Biochemist: The target is a protein chain from Cytophagales bacteria, annotated as dihydrolipoamide dehydrogenase, and the sequence may be only one domain of it. The binder is a 68-residue minibinder.
Target sequence: MKRYSLLAASLLALLFTFQGCRGPEGVPGPEGPQGPPGAELLPVVFQVTSNFTAAGNYRTSYTFTNDFEVYDSDVVLVYLAYDVATVNGNETIIWRALPQVIPAGDGFFQYNYDYTQYDVEFFLDGNIDLSTLDNSWTQNQMFRVAILPAEALARKAAVDLNNYEEVVKAYGIDESKIKTVTAK
Starting binder sequence: MDDSYKFTLPDGRIIRIEREDPDDPDSFLRLYDEDGEELDNDEYTIVMLRIKDEDGEYFGADLSELEQ
What does the site look like?

Structural biologist: It is mostly a strand surface where apolar and charged residues mix. Target A81, V84, I93, W95 and M142 offer greasy contacts, while D83, E91, R144 and E175 bring charge. The binder lays one helix across it, from about N41 to K52, and F28 adds a loop contact. All of this is computational: structures and outcomes are predictions, not assay results.

Biochemist: Trial 1 is L49->K. L49 sits on the binder helix, against target A81, D83, V84 and M142. What happens?

Structural biologist: It scores below the starting design, which remains the running best. K49 bonds to the backbone of A81 and still touches A81, Y82 and V84, but loses D83 and M142. Probably a charged side chain replaces leucine's apolar packing only in part.

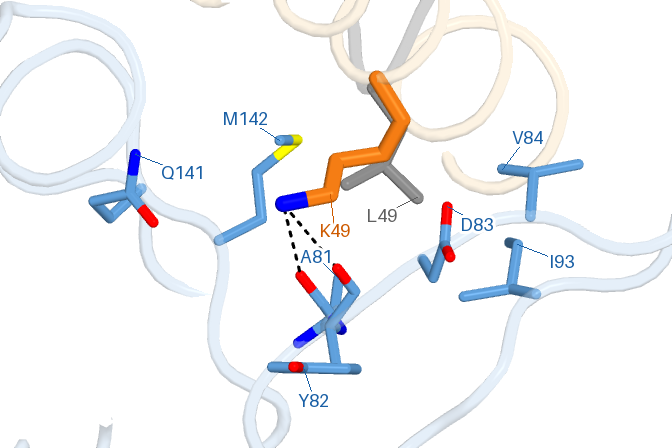
Close-up of L49->K, with the old side chain gray, the new one orange and target residues including A81, V84 and M142 blue. Each close-up shows one of several predicted models, with close polar atoms joined by dashes; the description keeps to bonds found in a majority of the models.

Biochemist: Trial 2 puts the opposite charge there: L49->D, again on the starting design.

Structural biologist: Computed binding goes down sharply, and the running best is unchanged. The model finds no placement it trusts, so there are no new contacts to read. Aspartate is short and negative, so it likely gives up leucine's packing and sits poorly near target D83.

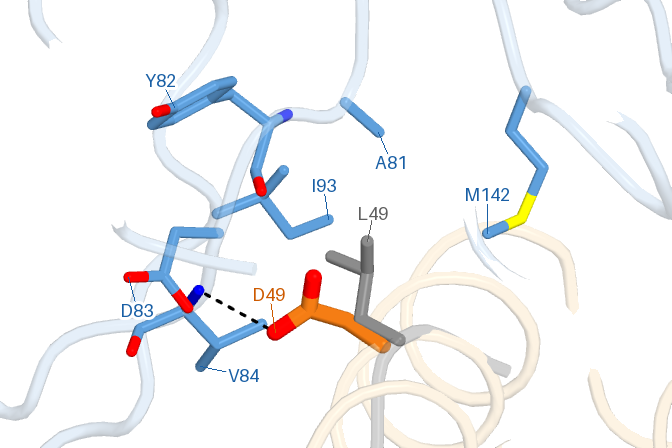
Close-up of L49->D with target A81, D83, V84 and M142.

Biochemist: Trial 3 combines N41->S, E43->L, T45->V and L49->K. In the running best, N41 bonds to the I178 backbone and to T180. T45 bonds to Q47 and packs against I93, W95 and M142, while E43 has no steady contact.

Structural biologist: The combination underperforms in silico and is not carried forward. The pose shifts. S41 now meets Q47 through its backbone and R144 through a hydrogen bond, and it touches I178. V45 gains A81 but loses Q47 and W95, perhaps because valine's side chain cannot hydrogen-bond. K49 again reaches the A81 backbone, and L43 still contacts nothing. The four effects can't be separated.

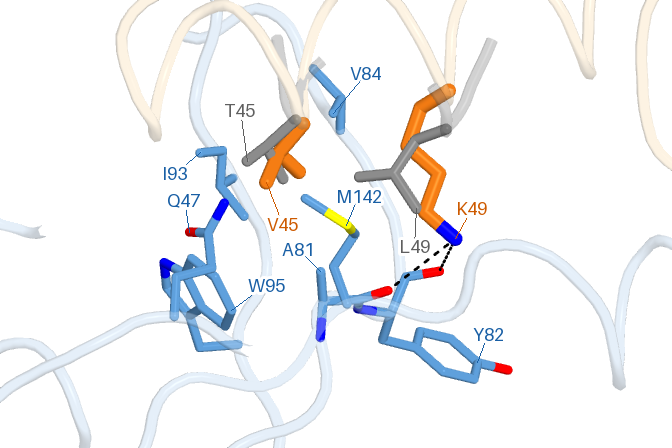
Close-up of L49->K and T45->V with target residues including Q47, A81, I93 and W95.

Biochemist: Trial 4 is L29->T, on a binder strand where L29 only grazes target N140.

Structural biologist: It scores level with the running best, which is kept. T29 hydrogen-bonds to N140 through both backbone and side chain, while F28 leaves T180 for S50, N51 and T182. The contacts don't show why these new bonds bring no gain.

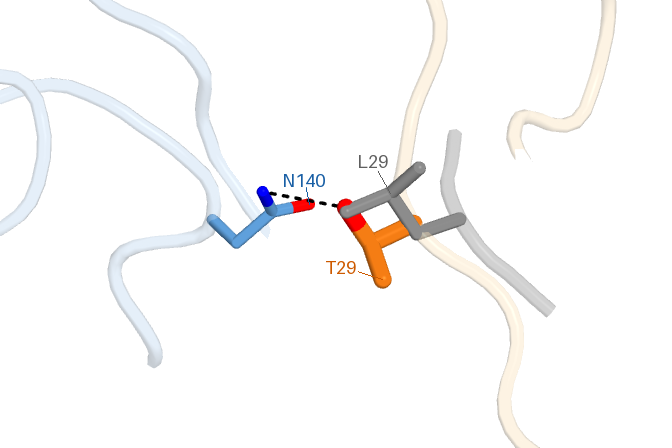
Close-up of L29->T with target N140, the old binder laid onto the new pose.

Biochemist: Trial 5 has L29->I, I46->T, R50->Q and E54->K. I46 packs against V84, E91 and I93, and R50 forms a salt bridge with E91. E54 has no steady contact.

Structural biologist: Computed binding goes down, so the starting design is still the one to beat. The pose shifts, taking I29 to V101 and P103, while T46, Q50 and K54 have no lasting contact. Neutral glutamine cannot keep the charge pair with E91, which may contribute, but the shift blurs each substitution's share.

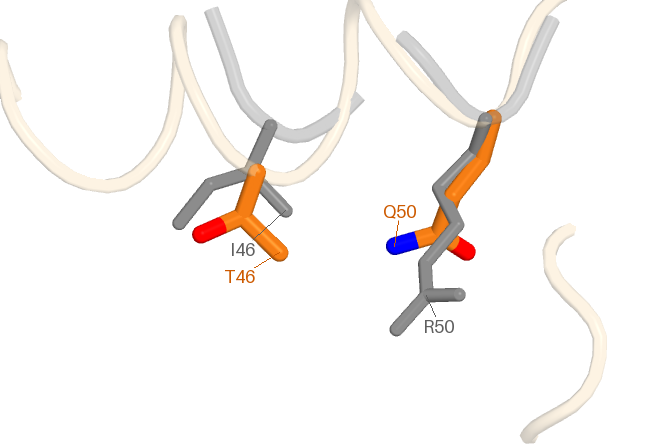
Close-up of I46->T and R50->Q, the old binder laid onto the new pose, with no target residue close enough to be drawn.

Biochemist: Trial 6 is D42->Y. D42, on the helix, forms a salt bridge with target R144 and touches I93, though E175 is a nearby like charge.

Structural biologist: This one falls far below the running best and is dropped. No trustworthy pose emerges. Tyrosine is bulky and lacks the negative charge that pairs with R144, a likely part of the problem.

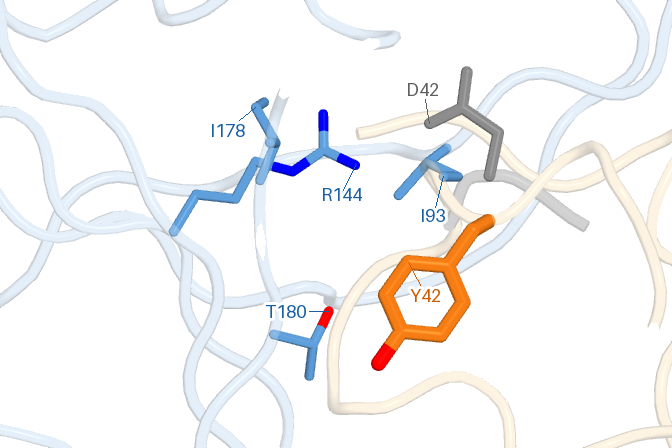
Close-up of D42->Y with target I93, R144, I178 and T180, the variant laid onto the earlier design's pose.

Biochemist: Trial 7 brings N41->I, Y44->V, M48->E and D62->S. Y44 rests on M142, M48 on N140 and M142, and D62, in a loop, has no steady contact.

Structural biologist: The set scores far below the running best, and nothing is carried forward. The prediction is too uncertain to give new contacts. Isoleucine cannot replace asparagine's side-chain hydrogen bonds, and glutamate puts charge beside M142; either could hurt, but the trial can't say which does.

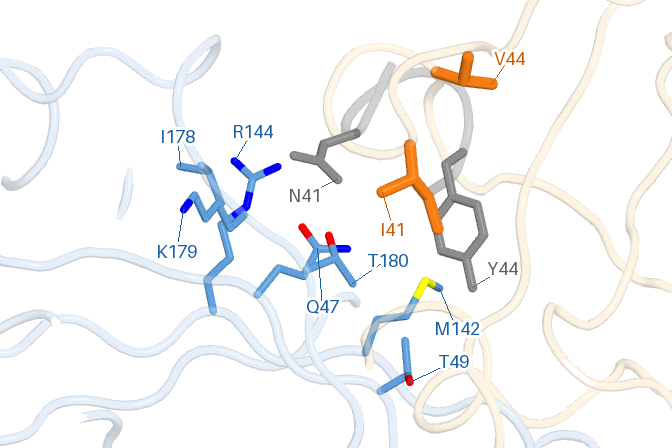
Close-up of N41->I and Y44->V with target residues including M142, I178 and T180, the variant laid onto the earlier design's pose.

Biochemist: Trial 8 takes position 41 alone: N41->A.

Structural biologist: It underperforms by a wide margin in silico, and N41 stays. The pose is again unreliable. Alanine's side chain cannot make the bonds to I178 and T180, which may matter in this background.

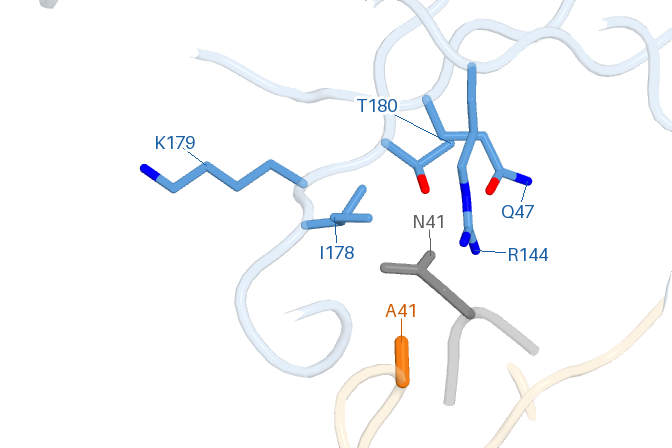
Close-up of N41->A with target residues including R144, I178 and T180, the variant laid onto the earlier design's pose.

Biochemist: Trial 9 gathers D26->Y, F28->L, L49->F and D62->N. D26 only brushes N51, and F28 packs against T49 and T180.

Structural biologist: Computed binding drops a long way, leaving the running best in place. With no dependable pose, the blame can't be assigned. Phenylalanine at 49 is apolar but bulkier than leucine, so fit is one possible issue.

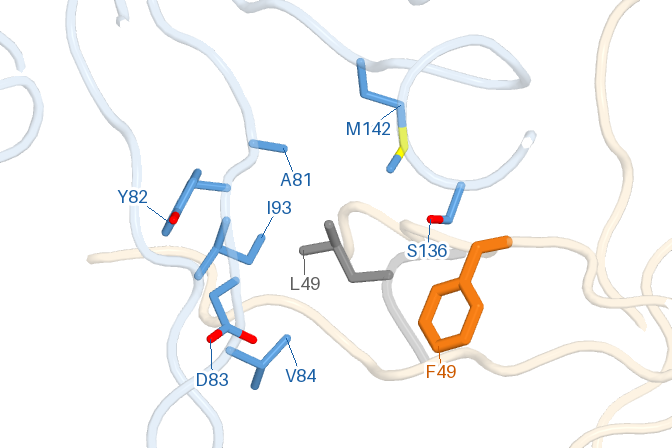
Close-up of L49->F with target residues including A81, D83, V84 and M142, the variant laid onto the earlier design's pose.

Biochemist: Trial 10 is I46->V, R50->Q, E54->Q and A61->H. A61, in a loop, lightly touches N135 and Q139.

Structural biologist: It scores below the running best and is set aside. The binder adopts a different pose in which V46, Q50 and Q54 have no steady contact and H61 only skims D106. Losing the positive charge opposite E91 may play a part, but the contacts don't reveal what moves the binder.

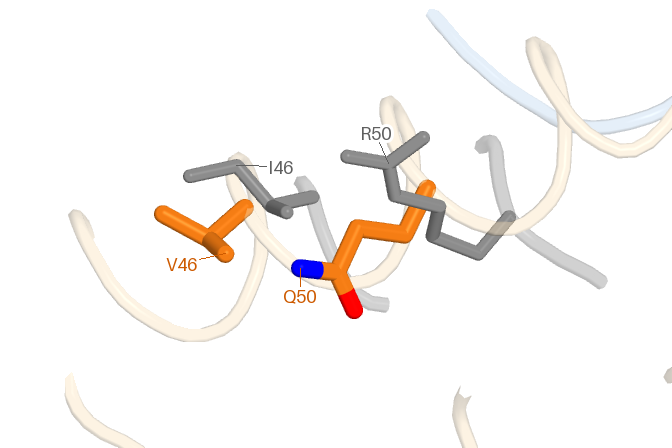
Close-up of I46->V and R50->Q, the old binder laid onto the new pose, with no target residue close enough to be drawn.

Biochemist: Trial 11 has D26->N, L29->F, D42->I and T45->I.

Structural biologist: The result is far worse than the running best, which stands. There is no reliable pose. Isoleucine at 42 cannot pair with R144, a plausible cost, though the other three substitutions may share it.

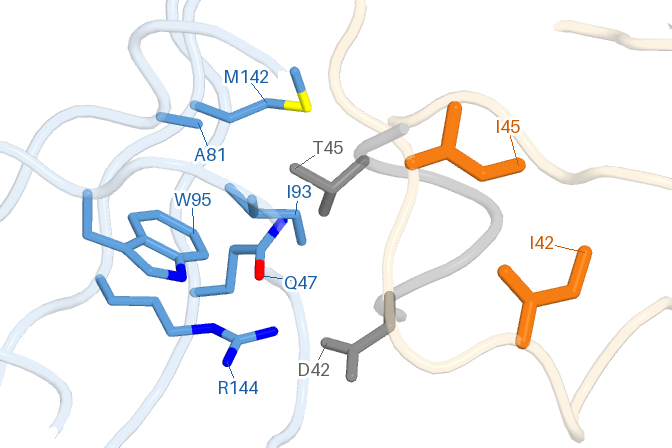
Close-up of T45->I and D42->I with target residues including Q47, I93, W95 and R144, the variant laid onto the earlier design's pose.

Biochemist: Trial 12 is R30->K, N41->S, L49->K and D62->N. Neither R30 nor D62 has a steady contact.

Structural biologist: It roughly ties with the running best and does not replace it. S41 keeps a side-chain bond to the I178 backbone but loses T180. K49 bonds to the backbones of A81 and Y82 while still touching A81, V84 and M142. Serine's polarity and lysine's reach may offset what is lost, so lysine at 49 need not be costly in every combination.

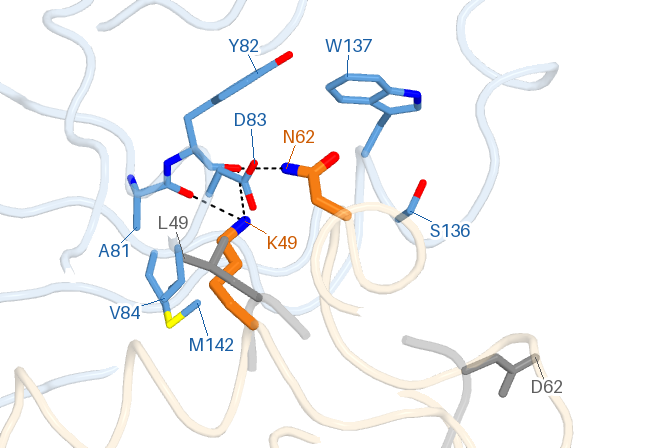
Close-up of L49->K and D62->N with target residues including A81, Y82, V84 and M142.

Biochemist: Trial 13 is K52->R. K52, near the end of the helix, touches S136 and hydrogen-bonds to Q141.

Structural biologist: It scores above the starting design and becomes the running best. R52 gives up Q141 but gains a salt bridge with D83 and a bond to the Y82 backbone, keeping S136. The new charge pair is the likely reason. Nearby, E57 gains a backbone bond to N135, and F59 reaches Q139 and N140.

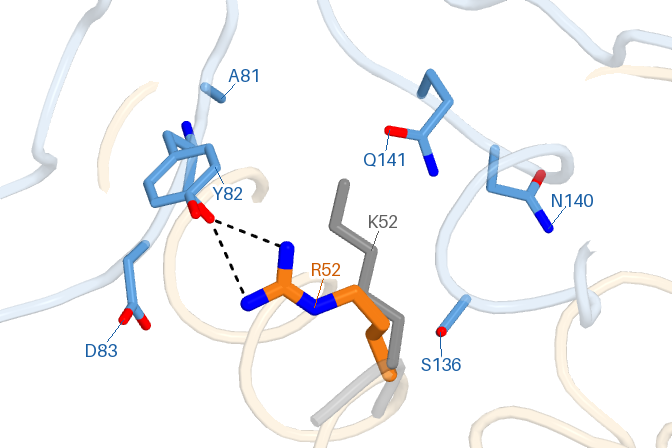
Close-up of K52->R with target residues including Y82, D83, S136 and Q141.

Biochemist: Trial 14 builds on R52, with D26->N, N41->A, R50->K and E57->P.

Structural biologist: Computed binding goes up again, and all four substitutions are carried forward. K50 keeps the salt bridge with E91, as its positive charge would suggest. A41 retains only the I178 contact, so losing asparagine's bonds is not decisive in this combination. N26 bonds to N51 through its backbone, and P57 adds contact with D134 while holding its backbone bond to N135. No single substitution can take the credit.

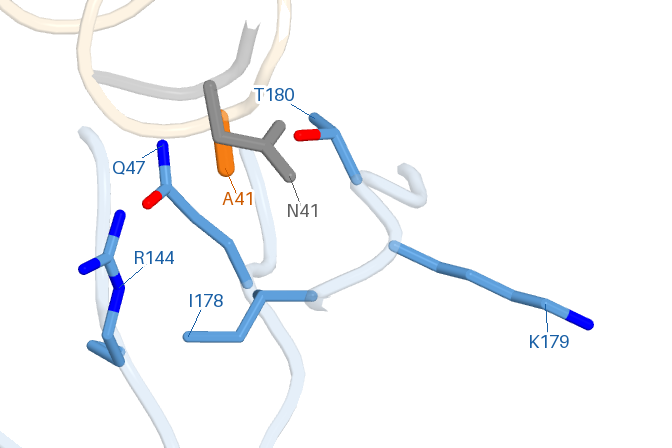
Close-up of N41->A with target residues including Q47, R144, I178 and T180.

Biochemist: Trial 15 applies L29->F, A41->V, D42->L and Y44->F to this new running best.

Structural biologist: It falls far short, and the running best holds. The pose can't be trusted. Leucine at 42 removes the charge facing R144, which probably hurts, but the trial doesn't isolate it.

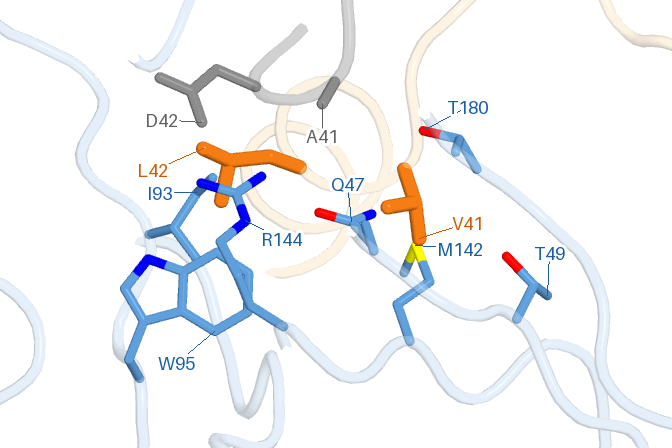
Close-up of A41->V and D42->L with target residues including I93, M142, R144 and T180, the variant laid onto the earlier design's pose.

Biochemist: Trial 16 is F7->Y, Y44->Q, K50->A and R52->K. F7 sits on a strand without steady target contact.

Structural biologist: The set underperforms the running best and is rejected. A50 loses E91, K52 keeps S136 but not D83 or Y82, and Q44 makes only light contacts. P57 also loses D134 and N135, while Y7 still touches nothing. Fewer charge pairs fit the lower score, though the shares are unknown.

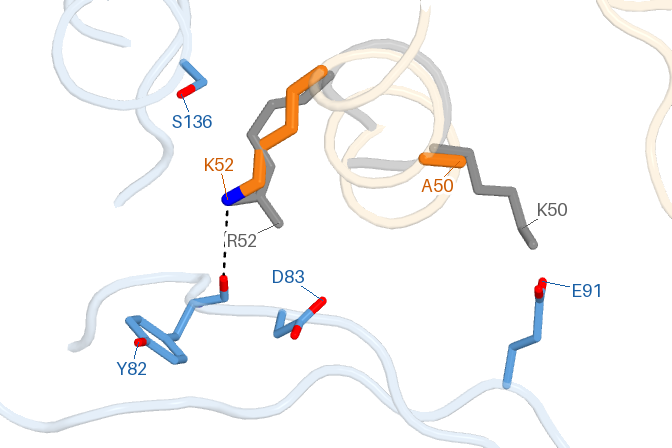
Close-up of R52->K and K50->A with target Y82, D83, E91 and S136.

Biochemist: Trial 17 returns to the start of the helix with A41->H.

Structural biologist: It scores lower, so A41 stays. H41 bonds to the E175 backbone and touches S176 as well as I178. That is more contact than alanine makes, so the contacts don't explain the drop.

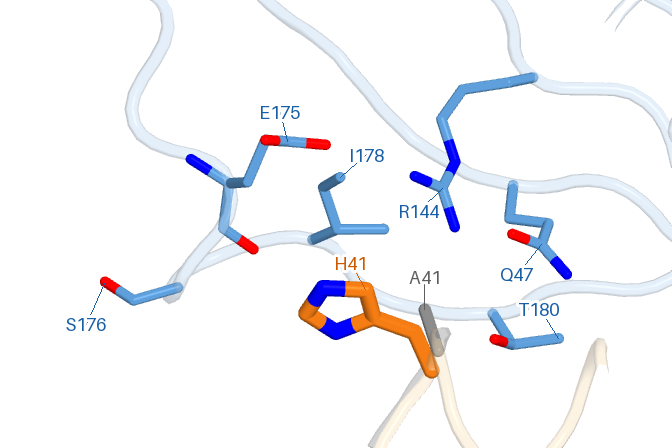
Close-up of A41->H with target residues including E175, S176 and I178.

Biochemist: Trial 18 is F59->Q. F59, in a loop, packs against N135, S136, Q139 and N140, with a backbone bond to N135.

Structural biologist: Computed binding goes down, and F59 is retained. Q59 just grazes N135, and P57 loses its contacts with D134 and N135. Glutamine lacks the broad aromatic face that probably fills this spot.

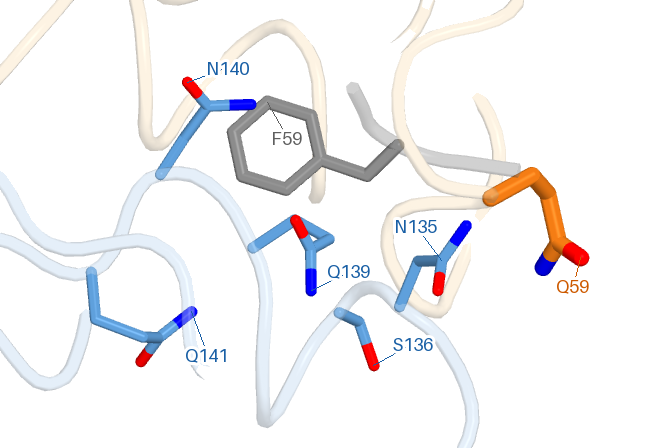
Close-up of F59->Q with target residues including N135, S136, Q139 and N140.

Biochemist: Which design finishes on top?

Structural biologist: The one from trial 14, which scores far above the starting design and has a confidently predicted interface.
Final binder sequence: MDDSYKFTLPDGRIIRIEREDPDDPNSFLRLYDEDGEELDADEYTIVMLKIRDEDGPYFGADLSELEQ

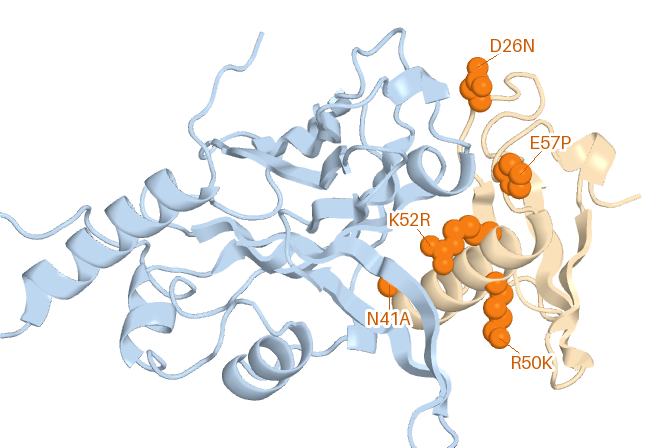
The whole final complex, with the target pale blue, the binder pale orange and the side chains that differ from the start as orange spheres.

Biochemist: So what does this target want from a binder?

Structural biologist: The predictions favor a helix that matches charge at its edges and stays apolar between them. Position 52 favors arginine, facing D83. Position 50 favors a positive side chain opposite E91: lysine serves in the best design, while neutral replacements appear only in losing sets. Position 42 favors aspartate facing R144; tyrosine alone fares far worse.

Leucine suits 49 best so far. Aspartate is the clear one to avoid, and lysine costs something alone but ties in one combination. I46, T45, Y44 and M48 line the same apolar patch, and every set that changes them loses, though none isolates them. In the loops, F59 favors a broad aromatic, and F28 is best left alone, on weaker evidence.

Position 41 depends on its surroundings: alanine fails in the starting design yet belongs to the best one, where histidine is worse. Avoid negative charge near D83, loss of the charge partners for E91 and R144, and the assumption that more contacts mean stronger predicted binding.